# Fitting a minibinder to a site of mixed chemistry

How does a small helical protein cover exposed hydrophobic side chains while accommodating the charges around them? That is the problem posed by this site on the immunity MXAN-0049 protein domain-containing protein of Pseudoalteromonas luteoviolacea. One part offers phenylalanines beside glutamates, and another offers leucines and valines beside arginines.

The target sequence is: MLYNMCLSEDCLGLSLKARDKLRYVSENFIVGKSVCNPPILELVKSSQQAESGGDFYAFLPHGFMVNEKVKETLSPLINNCGQWIPMKLGNETLFFFNITSLLDVLNDEQTEFETFEGFVVGIKKYVFINYDYSTYPVFRLQGNYGNFPIVTDRFKEFVEKQGLSGIKFKVL

The starting 67-residue minibinder is: MREIRRALAIFIYELRKRGEFSPGELRAMYKEFKGLSRDDLLDAIEDLSDKFDQVIVIEFLSFLRRA

This is the structural model for those sequences.
């Protein structure tokens, strides 16, 4: 089973403090490549956030944001899937997981796409090829459809066994 | 020019998912923005960053960079 990893509604929402960093983030932190010596960006609470932090924070959907304890807990499982990028929320250091495991695993013939104005804009029904998904417990789809984490049963079961809160798993 | 319009179509589609805009408003927004140059479109989206979720803006800038 493969899952869309979704944040719970009660996760604290975060935004970039400096709006002039939007372009930098779009060019560097979500393209699926490791960033050499990333700057430590500052975050603020979103105006539409839940009241408290926790294990997971709502930031960029292309990866996930966690506290240091959760980063250390997850790292042995997902080290080969991406890069932890430290960021600041006041005096607290949080960690964004920049997913670098980009997989071309859609069955193009059987996957049902959605269109708008004559363009393919999304996926209505996912169909995946046979692949050894144990290699990358967390990954993104390669190309224009890779804007969220896809996770395996192994990742889901691990998170649940550790008692981590703040995420939901939607079957794909 | 087709890649810019595709990036814009994806952006408008993502806005639809949030439920804050009617289909008519989304179509009008698409028509307004599809006529802009790349630079004018970047400026327009950045000017609206206070109105849009930063996540959507970051995602759109990512798609536009590839165009």
């Amino acid at each position: 089973m493969l899952y869309n990893m979704c944040l719970s509604e009660d996760c604290l929402g975060l935004s970039l403090k400096a709006r002039d960093k939007l372009r930098y983030v779009s060019e560097n932190f979500i393209v699926g490549k490791s960033v050499c010596n990333p700057p430590i960006l500052e975050l603020v609470k979103s105006s539409q956030q839940a009241e408290s932090g926790g294990d997971f924070y709502a930031f960029l959907p292309h990866g996930f944001m966690v506290n240091e304890k959760v980063k250390e807990t997850l790292s042995p499982l997902i080290n080969n899937c991406g890069q932890w990028i430290p960021m600041k929320l006041g005096n607290e250091t949080l960690f964004f997981f920049n997913i670098t495991s980009l997989l071309d695993v859609l069955n193009d013939e059987q996957t049902e796409f959605e269109t708008f104005e004559g363009f393919v804009v999304g996926i209505k029904k996912y169909v995946f090829i046979n692949y050894d998904y144990s290699t990358y417990p967390v990954f993104r789809l390669q190309g224009n459809y890779g804007n969220f984490p896809i996770v395996t049963d192994r990742f889901k079961e691990f998170v649940e066994k550790q008692g981590l809160s703040g995420i939901k798993f939607k079957v794909l | 020019m087709r890649e810019i319009r595709r990036a814009l179509a994806i952006f408008i589609y993502e806005l639809r998912k949030r439920g804050e805009f009617s289909p008519g408003e989304l179509r009008a927004m698409y028509k307004e923005f599809k006529g802009l140059s790349r630079d004018d479109l970047l400026d327009a989206i950045e000017d609206l960053s206070d109105k849009f979720d930063q996540v959507i803006v970051i995602e759109f800038l990512s798609f536009l960079r590839r165009a």

Helices 1 and 2 of the binder meet the region around the target's Phe116 and Phe119. Helix 3 faces the target's Arg19 and Arg23, and helix 4 lies across its Leu22, Val25 and Leu60.

Every structure and outcome here comes from computed predictions of the interface, with no affinity measured. Each round mutates the current lead, the best design so far, and is compared with it.

## 1. L42R

What happens when an arginine is placed beside another arginine? The binder's Leu42, in helix 3, only grazes the target's Arg23.

The mutation is predicted to strengthen binding and enters the lead. Arg42 packs against Arg23, and the binder's Ile58 gains contact with the target's Ile30. The added packing may outweigh the repulsion, though charge alone would suggest the opposite result.

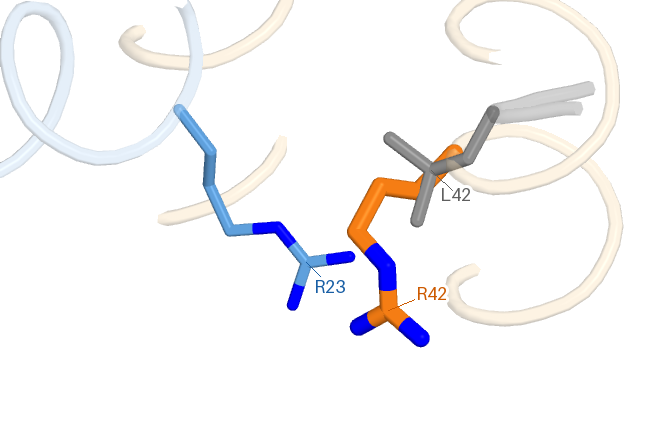
L42R beside the target's Arg23, with the old side chain gray, the new one orange and target residues blue. Throughout, dashed lines are the polar contacts of just the one model drawn; the description keeps to bonds found in a majority of the models.

## 2. R6Q/I10N

How does helix 1 respond to two neutral amides? Its Arg6 packs on the target's Phe119 and Asn144 and hydrogen-bonds to the Val120 backbone, while its Ile10 rests on the target's Val121.

Predicted affinity rises, and both mutations are kept. Gln6 preserves the Phe119 contact and the backbone bond, so neither seems to need a charge. Asn10 only brushes the target. The contacts do not explain the gain, and neither mutation can be credited alone.

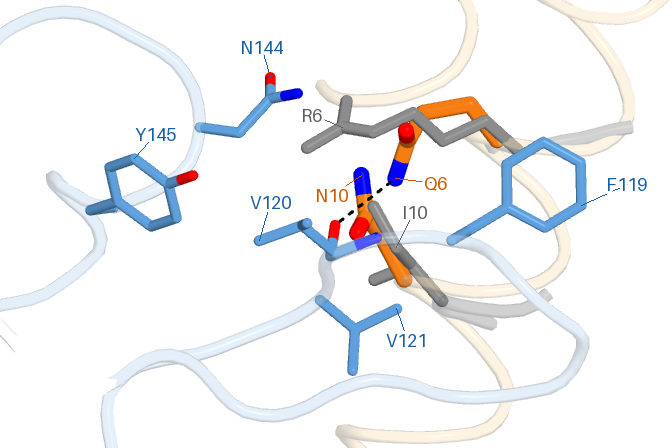
R6Q/I10N with the target's Phe119, Val120, Val121, Asn144 and Tyr145.

## 3. E46A

How much is a salt bridge worth? The binder's Glu46, in helix 3, forms one with the target's Arg23.

Replacing it leaves predicted binding about the same, and the lead stands. Ala46 makes no steady contact with the target. Water competes well for exposed charges, which may be why this pair contributes little.

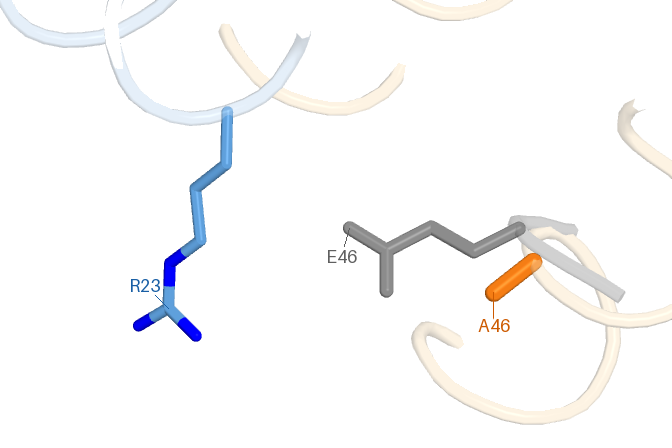
E46A with the target's Arg23.

## 4. I58L/F63K

What follows from an isomer swap and a new charge in helix 4? The binder's Ile58 sits among the target's Leu22, Val25, Ser26 and Leu60, while its Phe63 barely reaches the target's Asn144.

The pair comes out behind in the prediction and is dropped. Leu58 keeps those neighbors and adds the target's Leu16, and Lys63 stays peripheral. However, the binder's Ser49, Val57 and Leu61 lose contacts with the target's Arg19, Leu22 and Arg23, respectively. Leucine's different branching may shift the helix, but the lysine could also be responsible.

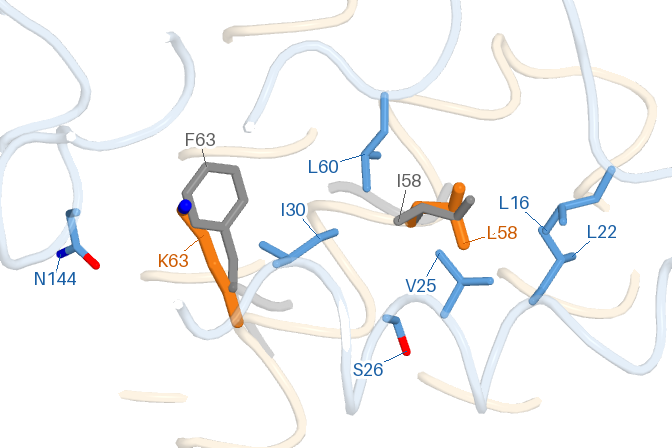
I58L/F63K with the target's Leu16, Leu22, Val25, Ser26, Ile30, Leu60 and Asn144.

## 5. R2H/A9Y

What do two new rings do beside the target's phenylalanines? In helix 1, the binder's Arg2 and Ala9 both pack on the target's Phe119, and Arg2 hydrogen-bonds to the backbone of its Gly118.

The predicted effect is negative, so the lead is unchanged. His2 loses the bond and most of its packing. Tyr9 spreads over the target's Phe116, Glu117 and Phe119, while the binder's Arg27 and Tyr30 lose their hold on Glu117. The large ring may crowd out helix 2, although the loss at position 2 could matter as much.

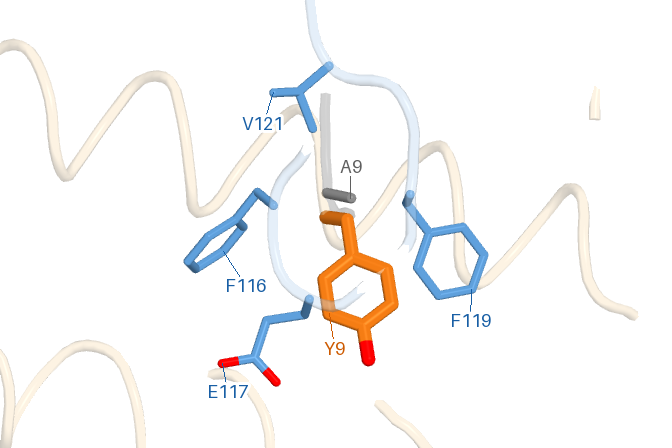
A9Y with the target's Phe116, Glu117, Phe119 and Val121.

## 6. Q54E/V55G

What comes of adding a charge and removing a side chain in helix 4? The binder's Gln54 packs on the target's Ser15, Leu16 and Leu22 and hydrogen-bonds to the Leu16 backbone. Its neighbor Val55 touches the target's Pro61.

These mutations are expected to help, and both join the lead. Glu54 retains the glutamine's contacts and adds a salt bridge to the target's Arg19, while Gly55 hardly touches anything. The binder's Glu59 and Ser62 gain hydrogen bonds to the target's His62 and Ser26 backbone, respectively, though a few contacts elsewhere lapse. The charge pair, a resettled helix or both may account for the gain.

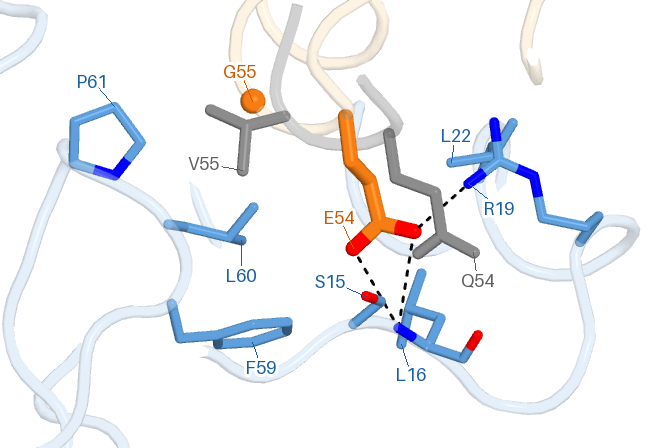
Q54E/V55G with the target's Ser15, Leu16, Arg19, Leu22, Phe59, Leu60 and Pro61.

## 7. I12H/L61F

How do rings compare with aliphatic side chains on the two hydrophobic patches? The binder's Ile12, in helix 1, packs on the target's Phe116, and its Leu61, in helix 4, packs on the target's Leu22.

Predicted affinity falls sharply, and neither mutation is kept. His12 still meets Phe116, and Phe61 touches both Leu22 and Arg23 of the target, but the bonds that the binder's Glu59 and Ser62 just gained disappear. Phenylalanine may displace helix 4, or histidine may be too polar for its spot.

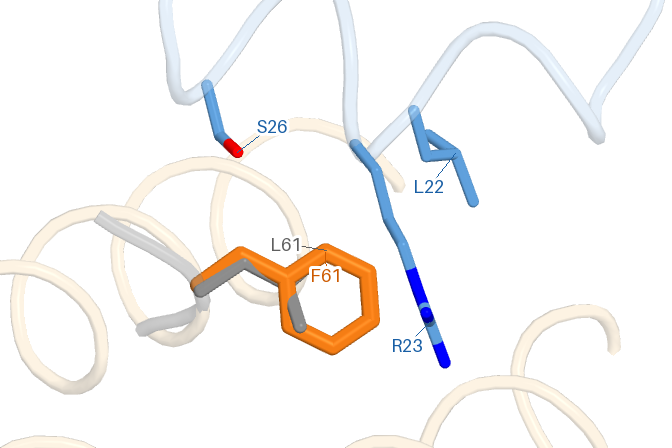
L61F with the target's Leu22, Arg23 and Ser26.

## 8. Y30F

What does one hydroxyl contribute? The binder's Tyr30, in helix 2, lies against the target's Phe116 and Glu117.

The prediction is essentially unchanged, and the lead keeps its tyrosine. Phe30 holds the same contacts and also reaches the target's Phe119, suggesting that the ring does the work here.

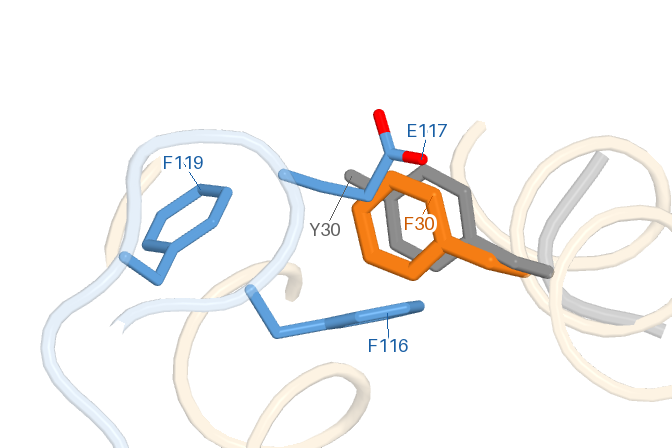
Y30F with the target's Phe116, Glu117 and Phe119.

## 9. A9N/Y30F

What if that swap is combined with an amide in helix 1? The binder's Ala9 rests on the target's Phe119, and its Tyr30 on the target's Phe116 and Glu117.

The combination is predicted to weaken binding severely and is discarded. No reliable bound arrangement emerges, so there are no new contacts to read. Because Y30F alone is neutral, suspicion falls on Asn9, which is larger and more polar than alanine and less suited to a helix. Together with round 5, this suggests that position 9 favors a small, nonpolar residue.

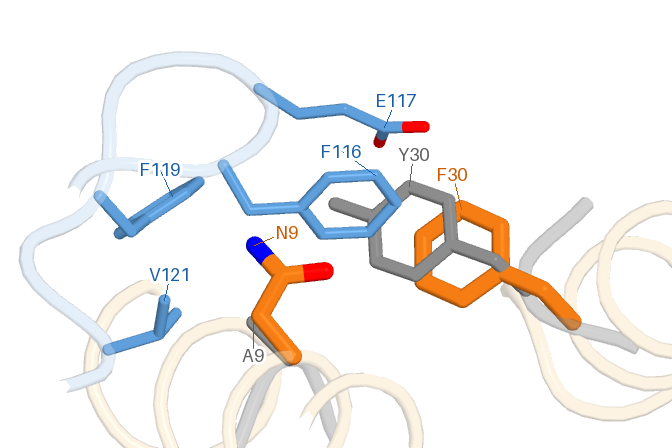
A9N/Y30F with the target's Phe116, Glu117, Phe119 and Val121.

## 10. F63Q

Which suits the end of helix 4, a ring or an amide? In the current lead, the binder's Phe63 packs on the target's Asn144.

Glutamine comes out ahead in the prediction and is carried forward. Gln63 also packs on Asn144, with no new hydrogen bond to explain the gain. A flexible, neutral amide may simply suit this polar neighbor better.

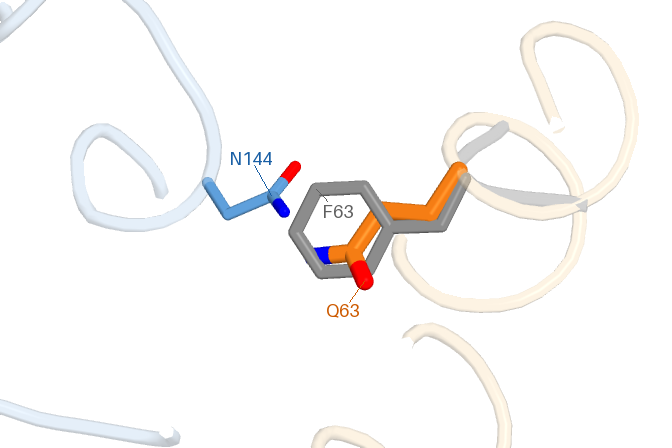
F63Q with the target's Asn144.

## 11. R5K/Y30F

Does the target's Phe119 distinguish between positive side chains? The binder's Arg5, in helix 1, packs on it, while the binder's Tyr30 again starts on the target's Phe116 and Glu117.

The predicted effect is negligible, and the lead stays. Lys5 and Phe30 both contact Phe119. Either long, basic side chain seems able to lie against that ring.

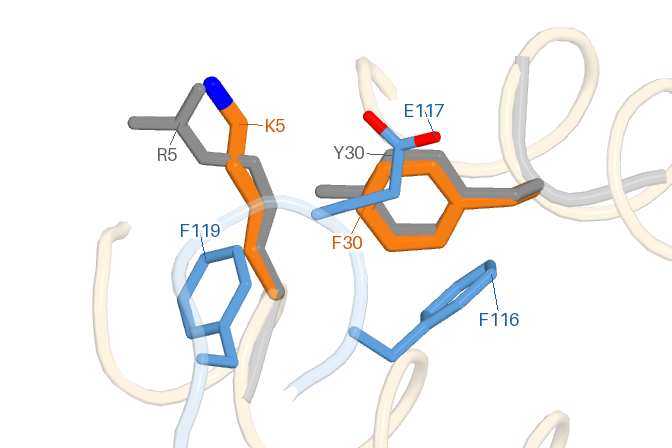
R5K/Y30F with the target's Phe116, Glu117 and Phe119.

## 12. F11M/D43N

What happens at the margins of the interface? The binder's Phe11, in helix 1, has no steady target contact, and its Asp43, in helix 3, only skims the target's Arg23.

Predicted affinity holds level, so neither mutation is adopted. Met11 and Asn43 are just as remote as the residues they replace, which probably explains the indifference.

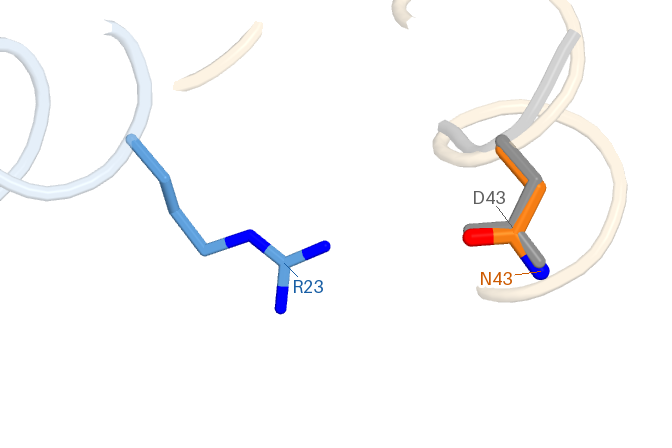
D43N with the target's Arg23.

## 13. Q63Y

How does a ring with a polar tip fare at position 63? The binder's Gln63 currently packs on the target's Asn144.

Tyrosine is expected to hurt, and glutamine remains. Tyr63 keeps the packing and even adds a hydrogen bond to the Asn144 backbone, so the contacts do not explain the loss. Both aromatics tried here trail glutamine, hinting that a bulky, rigid ring fits poorly.

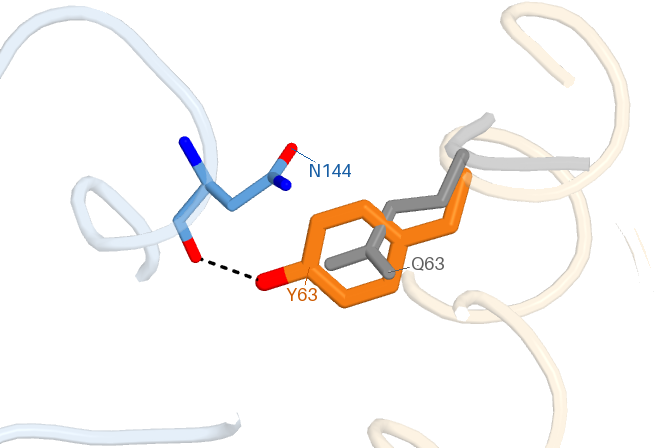
Q63Y with the target's Asn144.

## 14. R16K/S49E

What does another acid do beside the target's Arg19? The binder's Ser49, in helix 3, hydrogen-bonds to it through both backbone and side chain. The binder's Arg16, in helix 1, makes no steady contact in the current lead.

The pair draws level in the prediction and is not kept. Lys16 stays clear of the target, while Glu49 packs on the target's Leu22 and trades the hydrogen bonds for a salt bridge to Arg19. The binder's Arg65 also loses its salt bridge to the target's Glu27, so gains and losses may cancel.

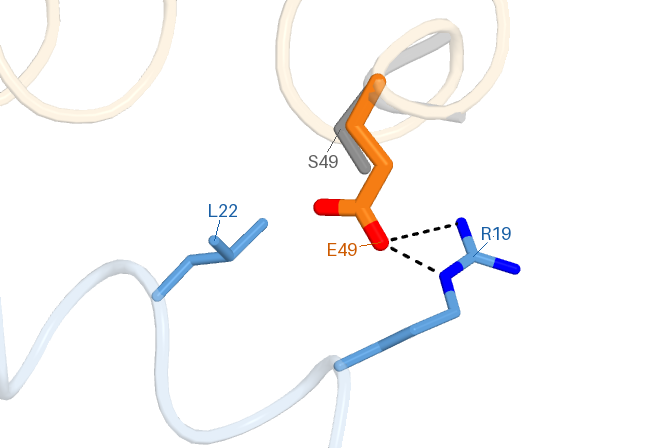
S49E with the target's Arg19 and Leu22.

## 15. S22T/Y30F

Does a loop mutation alter the response at position 30? The binder's Ser22 has no steady target contact, while its Tyr30 packs on the target's Phe116 and Glu117.

Predicted binding hardly moves, and the lead is retained. Thr22 stays out of the interface, and Phe30 again adds the target's Phe119, apparently to no advantage.

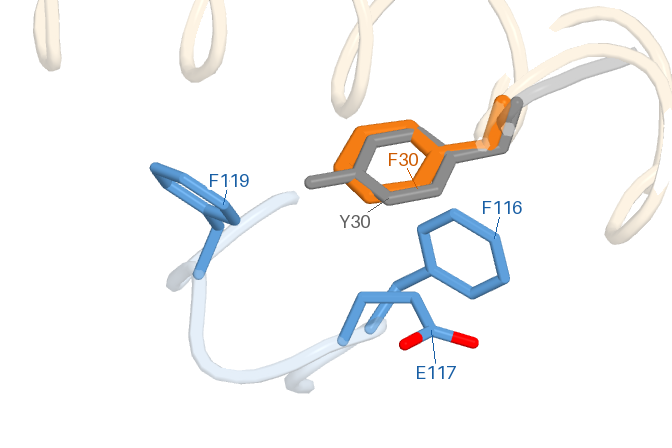
Y30F with the target's Phe116, Glu117 and Phe119.

## 16. D39E

What does lengthening an acid in helix 3 do? The binder's Asp39 makes no steady contact with the target.

The predicted effect is neutral, and aspartate stays. Glu39 carries the same charge and still finds no partner, so the target probably senses little difference.

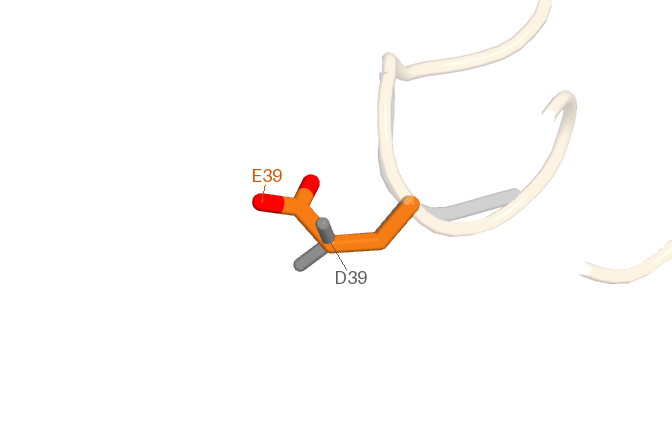
D39E, with no target residue close enough to be drawn.

## What this target wants from a binder

The best design is the lead from round 10. It carries R6Q/I10N/L42R/Q54E/V55G/F63Q and comes out far ahead of the start in the prediction, with a confidently modelled interface.

Its sequence is: MREIRQALANFIYELRKRGEFSPGELRAMYKEFKGLSRDDLRDAIEDLSDKFDEGIVIEFLSQLRRA

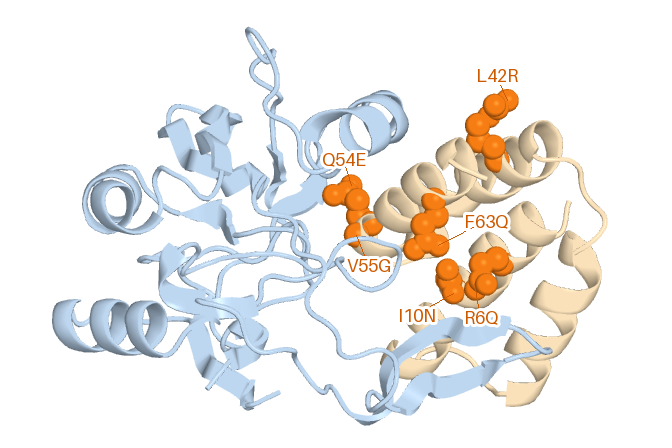
The whole final complex, with the target pale blue, the binder pale orange and side chains that differ from the start as orange spheres.

Around the target's Phe116 and Phe119, the predictions favor a small alanine at binder position 9, tyrosine or phenylalanine at 30, and arginine or lysine at 5. The binder's Ile12 adds packing, while its Arg2, Gln6 and Tyr13 hydrogen-bond to the target's Gly118 backbone, Val120 backbone and Glu114, respectively.

On the patch around the target's Leu22, the favored design keeps aliphatic Ile58 and Leu61. Beside them, the binder's Glu54, introduced with Gly55, combines packing, a backbone bond and a salt bridge to the target's Arg19. At the edges, the predictions prefer arginine to leucine at binder position 42, and glutamine to either aromatic tried at 63.

They argue against bulk or polarity at binder position 9 and against the pairs R2H/A9Y, I58L/F63K and I12H/L61F, whose members are not tested separately. They also give little reason to chase extra contacts for their own sake: here a salt bridge can be removed at no clear predicted cost, and an added hydrogen bond can accompany weaker predicted binding.